# Substitutions in an antibody against a DUF86 protein

A methionine lay on a helical face of the target, a DUF86 domain-containing protein from the Patescibacteria group, among both nonpolar and charged neighbours. The binder modelled against this face was an antibody Fv.

Target: MKKTDLVYVQDMIASINQIEKFLKETDFDGFVQDDRTQFAVFYALEVVGEAANKLSKEFRAENSQVPVREAVEMRNILIHGYDEIKLEIVWKTIYDHVFPLRKQLEEIAANIPLDQR

Starting design: VH: QVQLQQSGPRLVRPSQTLSLTCAISGDSISKSLVLWSWIRQSPSRGLEWLGRTLGDEISSNDYAVSVKSRITVNPDTSRNQFTLQLNSVTPEDTALYYCARSEILWLNIRSFHFQYWGQGTLVTVSS VL: QSALTQPASVSGSPGQSITISCTGTSSDVGNIKYVNWYQQHPDKAPKVLLYEVSRRASGVSSRFSGSKSGNTASLTISGLQAEDQADYHCSSYAKGNPRVFGGGTKLTVL

Structure prediction before any mutation:
């Protein structure tokens, strides 16, 4: 894992933390009716995918359990497939995959020696 | 192990409704980001995807344009199964019908494939 | 809906490599990576071999590989074996129909 990979992991964690903040006390019906929150969430998801795309080959080989490909493809759909985005699928993706990803990334970041930060 | 078991009548008269059931074992119909589809196969058209459900109340179904006016796919969470209803059938609807399971990888609705298939049900539409 | 074109039949001998083509358009093959391949033995349901052009499904032999060039996706079977005799179907995404299929290819192992 390269030193720059830690920067991208922390960017992903920070963006996922923002998503959680934006969705605080919001249910799915509230999310559907709130276009400001939708745009904020979409942007934060794009940042997650962009940072994932910058992760080195070494990081991906050492951490094959991290869903880097899926995160990168998520960004591509948000940018290029806008007209096919379904809010119920976005909602399920966040809770089933994006929030659990944060835990994986936090564990990776916590295991990096302090002199490499 | 996920298994899909199909049932339903094999002969249907023209203008009636074709109705098939797919029972699921080893998985829940309500599993998040899982698609439950109907696909049919005939010598003249080959394999043809008909429609799918996500298996919950808050998600919309999606249907092939060719059958959209006549098709309904209904999940039944209490029986862990889903059904196909195809209205106003003609002999052109004679085919081998399959149910199938796929997953959506995150929000990528373009990238699913059919991982598990039912055994197939040959339905003949004739008088 | 767009048609994906496959040869009606191909043949090969045990141990050889064969390739099955799947030709579409830029919108369903050329510019996307959602091509899947299915194997179907007689009187059985199809079984997924490859998805996203070249990714093998769980339990699928490395003898099966996939590629794409221009508007044509290809399935290659190396080290051909008698049990590879089957029908092979390609599938892709098309706007308005999330899964379209090719007409199928009958592989005969001689």
């Amino acid at each position: 894992m390269k030193k720059t990979d830690l920067v991208y992991v922390q960017d992903m964690i920070a963006s996922i933390n923002q998503i959680e903040k934006f969705l605080k006390e919001t249910d799915f019906d509230g999310f559907v009716q709130d276009d400001r929150t939708q745009f904020a969430v979409f942007y934060a998801l794009e940042v997650v995918g962009e940072a994932a795309n910058k992760l080195s080959k070494e990081f991906r080989a050492e951490n094959s359990q991290v869903p880097v490909r899926e995160a990168v493809e998520m960004r591509n759909i948000l940018i290029h497939g806008y007209d096919e985005i379904k809010l119920e699928i976005v909602w399920k993706t966040i809770y089933d995959h994006v929030f659990p990803l944060r835990k994986q990334l936090e564990e990776i970041a916590a295991n990096i020696p302090l002199d490499q930060r | 192990q996920v298994q899909l078991q199909q049932s339903g009548p094999r002969l249907v008269r023209p203008s009636q409704t074709l109705s098939l059931t797919c029972a699921i074992s080893g998985d829940s119909i309500s599993k998040s980001l899982v698609l439950w589809s109907w696909i049919r196969q005939s010598p003249s058209r080959g394999l043809e995807w008909l429609g799918r459900t996500l298996g919950d109340e808050i998600s919309s179904n999606d249907y092939a344009v060719s059958v959209k006016s006549r098709i309904t796919v209904n999940p039944d969470t209490s029986r862990n199964q889903f059904t196909l209803q195809l209205n106003s059938v003609t002999p052109e609807d004679t085919a081998l019908y399959y149910c199938a399971r796929s997953e959506i990888l995150w929000l990528n609705i373009r990238s699913f494939h059919f991982q598990y298939w039912g055994q197939g049900t040959l339905v003949t539409v004739s008088s | 809906q767009s048609a994906l074109t496959q040869p009606a039949s191909v043949s090969g001998s045990p141990g050889q490599s064969i390739t099955i083509s799947c030709t579409g358009t830029s919108s369903d093959v050329g510019n996307i990576k959602y091509v899947n391949w299915y194997q179907q033995h007689p009187d059985k349901a199809p079984k997924v071999l490859l998805y996203e052009v070249s990714r093998r499904a769980s339990g699928v032999s490395s003898r099966f590989s996939g590629s794409k060039s221009g508007n044509t996706a290809s399935l290659t079977i190396s080290g051909l074996q008698a049990e590879d005799q089957a029908d092979y179907h390609c599938s892709s995404y098309a706007k308005g129909n999330p899964r379209v299929f090719g007409g199928g290819t009958k592989l005969t192992v001689l």

Structures and the effects of substitutions were all computed predictions, not measurements. Numbering ran sequentially along each chain rather than by an antibody scheme, and binder residues were labelled heavy or light.

At the start, heavy Trp106 and Leu107 of CDR-H3 rested against target Met74. Each step altered the incumbent, the best design up to that point.

## Step 1: heavy Ser32Phe + Leu33Val

In CDR-H1, heavy Ser32 hydrogen-bonded to target Asp96, and heavy Leu33 lay against target Ile89 and Lys92. Given both substitutions, the binder was predicted to bind worse, and the starting design stayed.

Both new residues bonded to target Asp96 through their backbones, while the valine touched target Lys92, Asp96 and His97 but not Ile89. Losing either the hydroxyl or the leucine's reach may have been responsible.

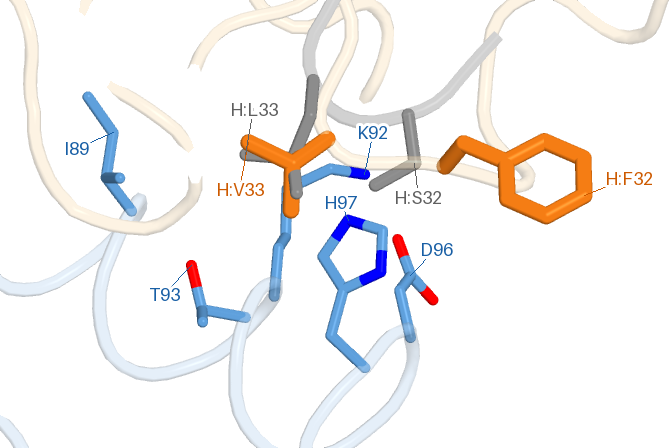
Heavy Ser32Phe + Leu33Val beside target Ile89, Lys92 and Asp96, with old side chains gray, new ones orange and target residues blue. Throughout, dashed lines are the polar contacts of just the one model drawn; the text counts only contacts that most of the models share.

## Step 2: heavy Trp106Phe

Heavy Trp106 sat among target Pro67, Glu70, Ala71, Met74, Thr93, His97 and Val98, its backbone bonded to Thr93. In the prediction, phenylalanine favored complex formation, and the variant became the incumbent.

The new ring gave up target Ala71 and Thr93 but reached Leu101, and the backbone bond moved to His97. Nearby, heavy Leu107 traded target Ile77 for Ile85 and Ile89. The smaller ring probably fitted this largely nonpolar pocket more comfortably.

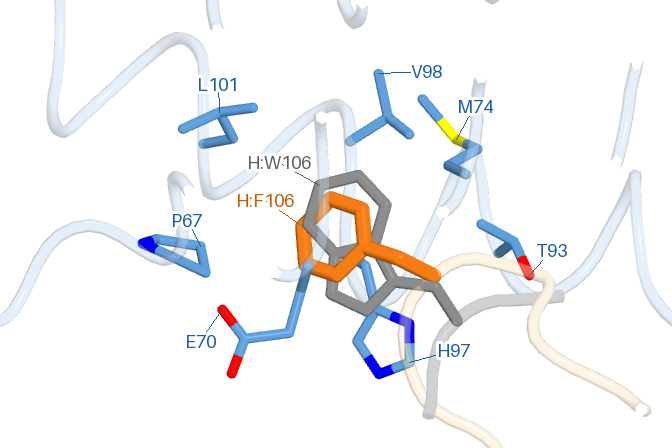
Heavy Trp106Phe among target Pro67, Met74, His97, Val98 and Leu101.

## Step 3: light Arg55Tyr + Tyr93Arg

Light Arg55 of CDR-L2 lay against the like-charged target Arg69, and light Tyr93 of CDR-L3 hydrogen-bonded to target Glu84. Under the paired substitutions, computed binding was about the same, so neither was kept.

The new tyrosine touched target Arg69, and the arginine formed a salt bridge with Glu84. Both looked electrostatically helpful, but packing lost by heavy Leu107 and Ile109 may have offset any benefit.

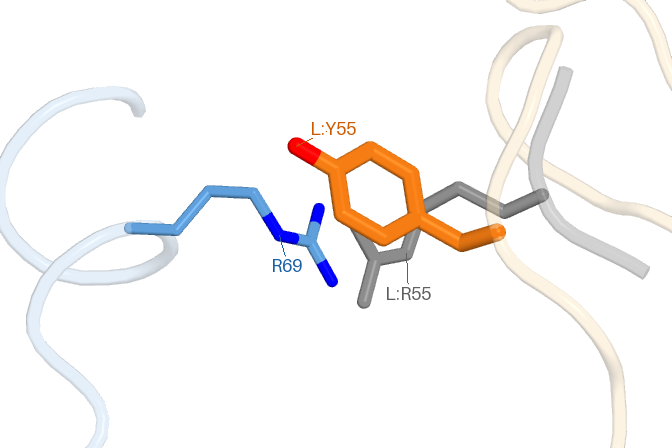
Light Arg55Tyr beside target Arg69.

## Step 4: light Tyr34Phe

Light Tyr34 of CDR-L1 leaned on target Glu73 and hydrogen-bonded to it. Predicted binding strength for the phenylalanine variant was lower than for the incumbent, and tyrosine stayed.

Phenylalanine only grazed the glutamate. Because the two side chains differ by just a hydroxyl, the missing hydrogen bond was the likely cause.

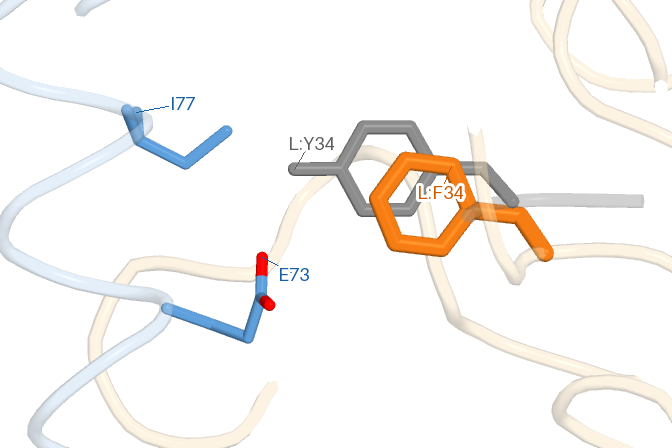
Light Tyr34Phe near target Glu73 and Ile77.

## Step 5: heavy Phe106Asn

Heavy Phe106 contacted target Pro67, Glu70, Met74, His97, Val98 and Leu101. The asparagine variant was predicted to lose much affinity and was dropped.

No reliable placement of the binder emerged, so new contacts could not be read. A small polar amide would presumably underfill the pocket and be costly to bury.

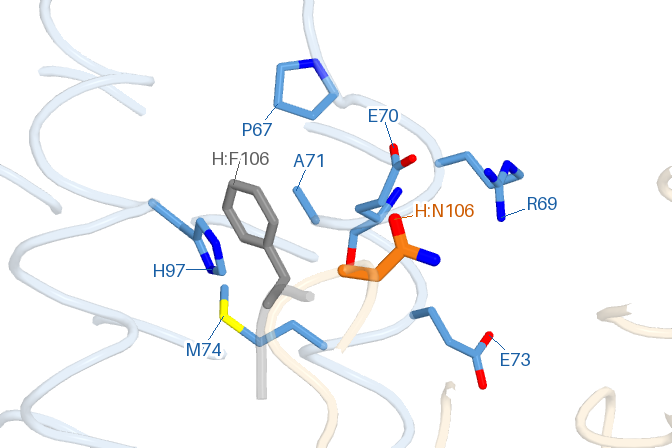
Heavy Phe106Asn, laid onto the earlier design's pose, with target Pro67, Glu70, Met74 and His97.

## Step 6: heavy Phe106Pro

Besides occupying the pocket, heavy Phe106 made a backbone hydrogen bond to target His97. Given proline here, the binder was expected to bind far worse, and the incumbent stood.

The modelled complex was too uncertain to interpret. Proline lacks both an aromatic ring and a backbone NH, and it may also have bent the loop unfavorably.

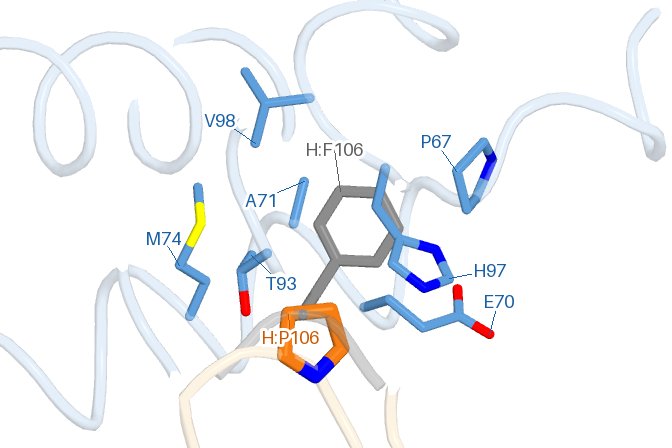
Heavy Phe106Pro with target Pro67, Met74, Thr93 and His97.

## Step 7: light Ile32Tyr

Light Ile32 of CDR-L1 had no lasting contact with the target. Tyrosine was predicted to favor complex formation and was carried forward with heavy Phe106.

The tyrosine made no steady contact either. Elsewhere, salt bridges appeared from light Lys33 to target Glu73 and from heavy Asp62 to target Lys86, while some other contacts disappeared. An indirect effect on loop position was plausible, though unproven.

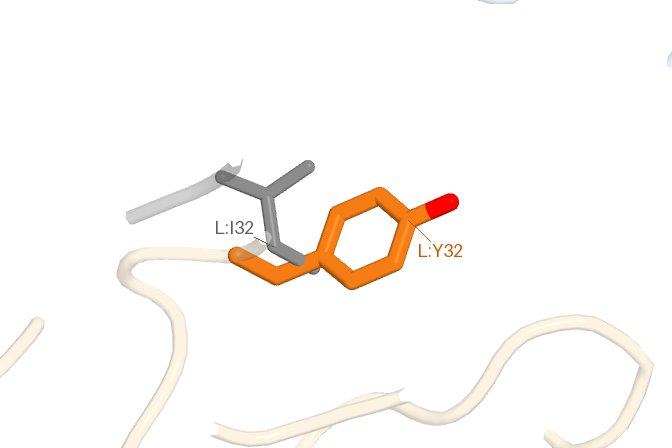
Light Ile32Tyr, with no target residue near enough to draw.

## Step 8: light Tyr34Trp

Light Tyr34 still hydrogen-bonded to target Glu73. With tryptophan in its place, modelled binding was worse, and the substitution was discarded.

The indole rested against the glutamate without that bond. Together with step 4, this suggested that aromatic bulk could not replace a well-placed hydroxyl.

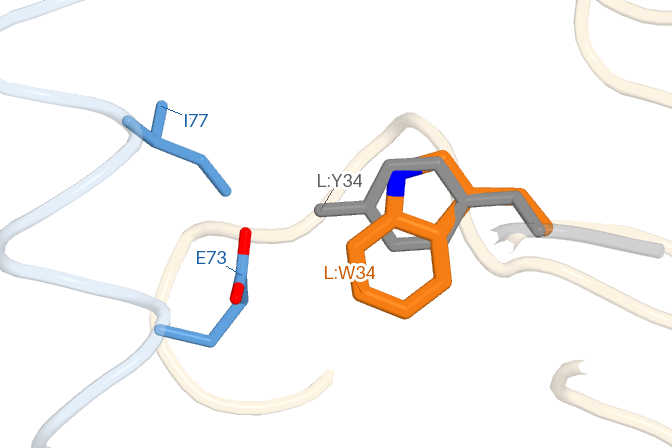
Light Tyr34Trp near target Glu73 and Ile77.

## Step 9: heavy Phe106His

The ring of heavy Phe106 remained beside target Met74, Val98 and Leu101. Computed binding strength for the histidine variant fell far below that of the incumbent, which was retained.

The prediction gave no trustworthy arrangement of the partners. Histidine is aromatic but smaller and more polar, so the pocket apparently required more than a flat ring.

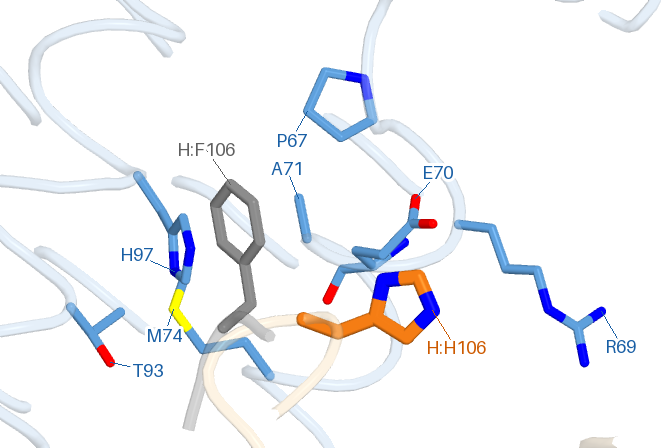
Heavy Phe106His, laid onto the earlier design's pose, with target Glu70, Met74, Thr93 and His97.

## Step 10: light Glu52Arg

Light Glu52 of CDR-L2 formed a salt bridge with target Arg69. The arginine variant was predicted to lose a great deal of affinity and was set aside.

The new side chain paired with target Glu73 instead. That bridge probably could not make up for losing the original and placing another positive charge near target Arg69.

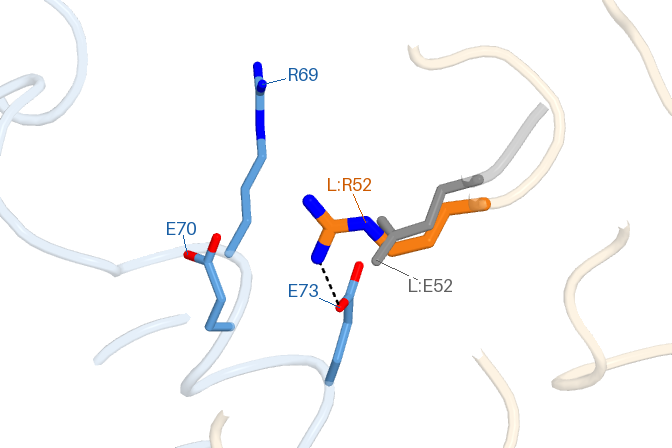
Light Glu52Arg with target Arg69, Glu70 and Glu73.

## Step 11: heavy Ile58Asn

Heavy Ile58 of CDR-H2 had touched target Phe28 at the start but had no steady partner in the incumbent. Given asparagine, the binder was predicted to bind about as well, and the incumbent stayed.

Asparagine likewise found no partner. Contacts shifted around heavy Ser60, apparently with little net effect.

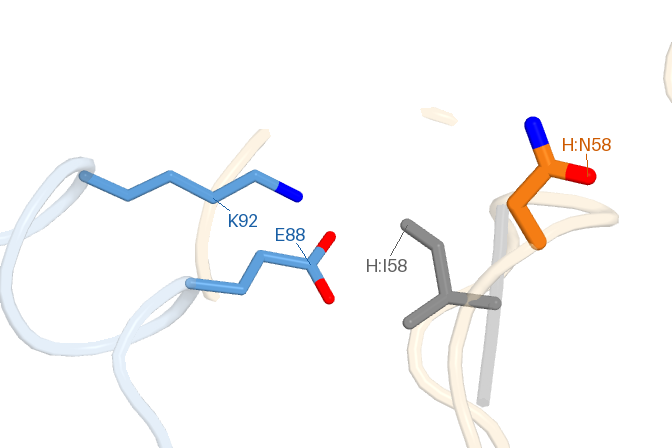
Heavy Ile58Asn near target Glu88 and Lys92.

## Step 12: heavy Ile58Thr

The same unengaged heavy Ile58 was next replaced by threonine. This left predicted complex formation essentially unaffected and was not adopted.

Threonine also made no persistent contact. Tolerance of both polar replacements suggested that this side chain contributed little to the interface.

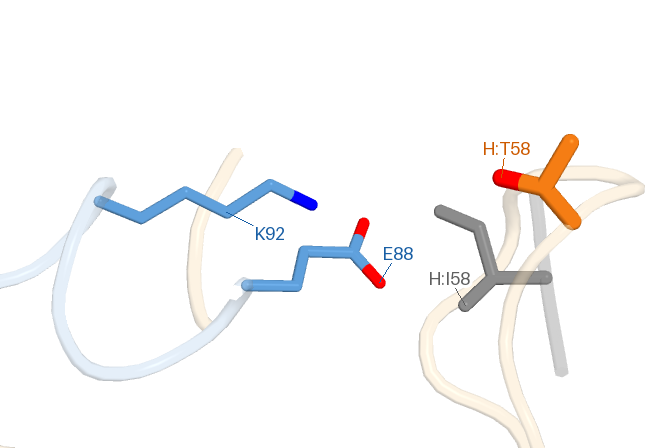
Heavy Ile58Thr near target Glu88 and Lys92.

## Step 13: heavy Ile58Asn + Leu105Pro

Heavy Ile58 had no regular partner, and heavy Leu105 of CDR-H3 merely brushed target Glu70 and His97. Under this pair, predicted binding was far worse, and the incumbent held.

The asparagine remained unengaged, and proline skimmed target Glu70. The backbone bond of heavy Phe106, however, moved from target His97 to Thr93. Since asparagine alone had been neutral in step 11, proline was the likely cause, perhaps by distorting the loop beside the pocket.

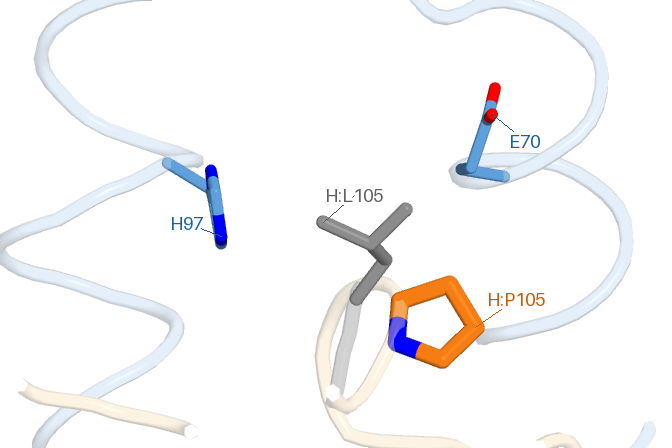
Heavy Leu105Pro with target Glu70 and His97.

## Step 14: heavy Ile29Val + light Arg99Val

Neither heavy Ile29 of CDR-H1 nor light Arg99 of CDR-L3 touched the target consistently. Predicted binding strength for the double variant was higher than for the incumbent, and both substitutions were carried forward.

Neither valine engaged the target, and no contacts changed elsewhere. The contacts therefore offered no explanation, and neither substitution could be credited alone.

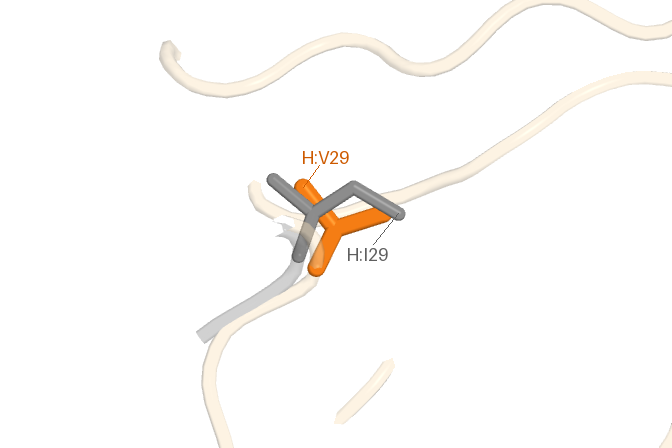
Heavy Ile29Val, with no target residue near enough to draw.

## Step 15: heavy Asp56Ser

Heavy Asp56 of CDR-H2 formed a salt bridge with target Lys92. The serine variant was expected to keep roughly the incumbent's affinity and did not replace it.

Serine lost the bridge and gained no steady contact. Ion pairs often contribute little where water competes, and neighbouring heavy Glu57 may have sufficed as the lysine's partner.

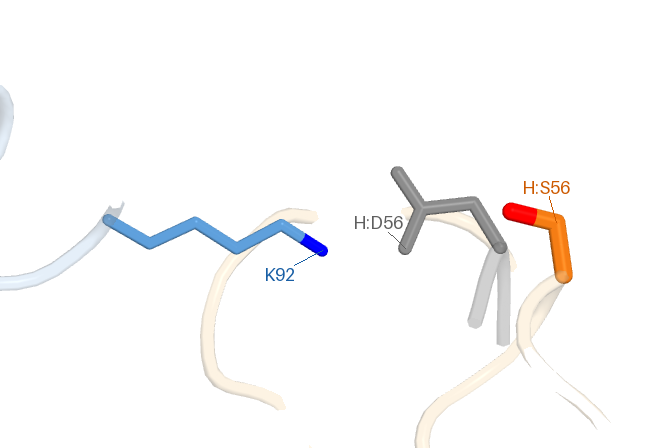
Heavy Asp56Ser beside target Lys92.

## Step 16: heavy Leu33Ser

Heavy Leu33 lay against target Ile89, Lys92 and Asp96. Given serine, the binder was predicted to bind worse, so leucine remained.

Serine hydrogen-bonded to target Asp96 but surrendered the packing, and heavy Phe106 lost its backbone bond to target His97. Like the valine of step 1, it missed target Ile89, suggesting that nonpolar reach mattered here.

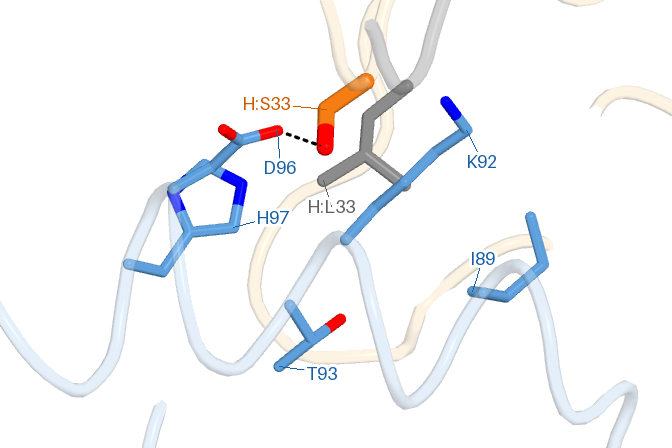
Heavy Leu33Ser with target Ile89, Lys92 and Asp96.

## Step 17: heavy Phe106Lys

Heavy Phe106 still occupied the pocket lined by target Pro67, Met74, Val98 and Leu101. Lysine was predicted to disfavor complex formation strongly and was rejected.

No dependable geometry was obtained. Burying a charge was probably costly, and lysine, like asparagine, proline and histidine, lacked a large hydrophobic ring.

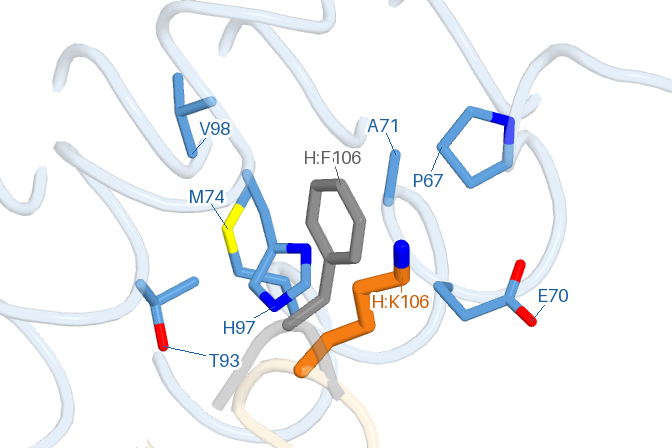
Heavy Phe106Lys with target Glu70, Met74, His97 and Val98.

## The final design and the target's preferences

The best design of the series carried heavy Ile29Val + Trp106Phe and light Ile32Tyr + Arg99Val. It was predicted to bind far better than the start, with a confidently modelled interface.

Final design: VH: QVQLQQSGPRLVRPSQTLSLTCAISGDSVSKSLVLWSWIRQSPSRGLEWLGRTLGDEISSNDYAVSVKSRITVNPDTSRNQFTLQLNSVTPEDTALYYCARSEILFLNIRSFHFQYWGQGTLVTVSS VL: QSALTQPASVSGSPGQSITISCTGTSSDVGNYKYVNWYQQHPDKAPKVLLYEVSRRASGVSSRFSGSKSGNTASLTISGLQAEDQADYHCSSYAKGNPVVFGGGTKLTVL

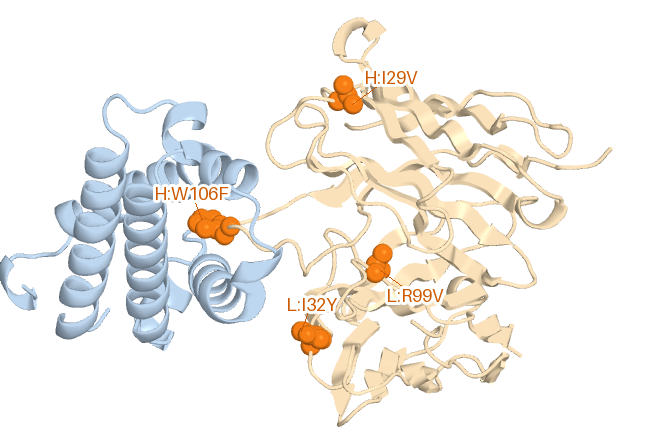
The final complex, target pale blue and binder pale orange, with side chains that differ from the start as orange spheres.

Above all, the predictions favored a hydrophobic aromatic ring at heavy position 106, in the pocket around target Met74, with phenylalanine ahead of tryptophan. Heavy Leu107 extended that nonpolar contact across target Met74, Leu78, Ile89 and Val90, and heavy Arg110 paired with target Glu84, although neither was varied.

Around this core, the predictions favored leucine at heavy 33 against target Ile89, a tyrosine hydroxyl at light 34 for target Glu73, and an acidic side chain at light 52 opposite target Arg69. Heavy 56 and 58 tolerated small polar residues, and some favorable substitutions lay outside direct contact. They argued against polar, charged or proline residues at heavy 106, proline at heavy 105, a short polar side chain at heavy 33, loss of the hydroxyl at light 34, and charge reversal at light 52.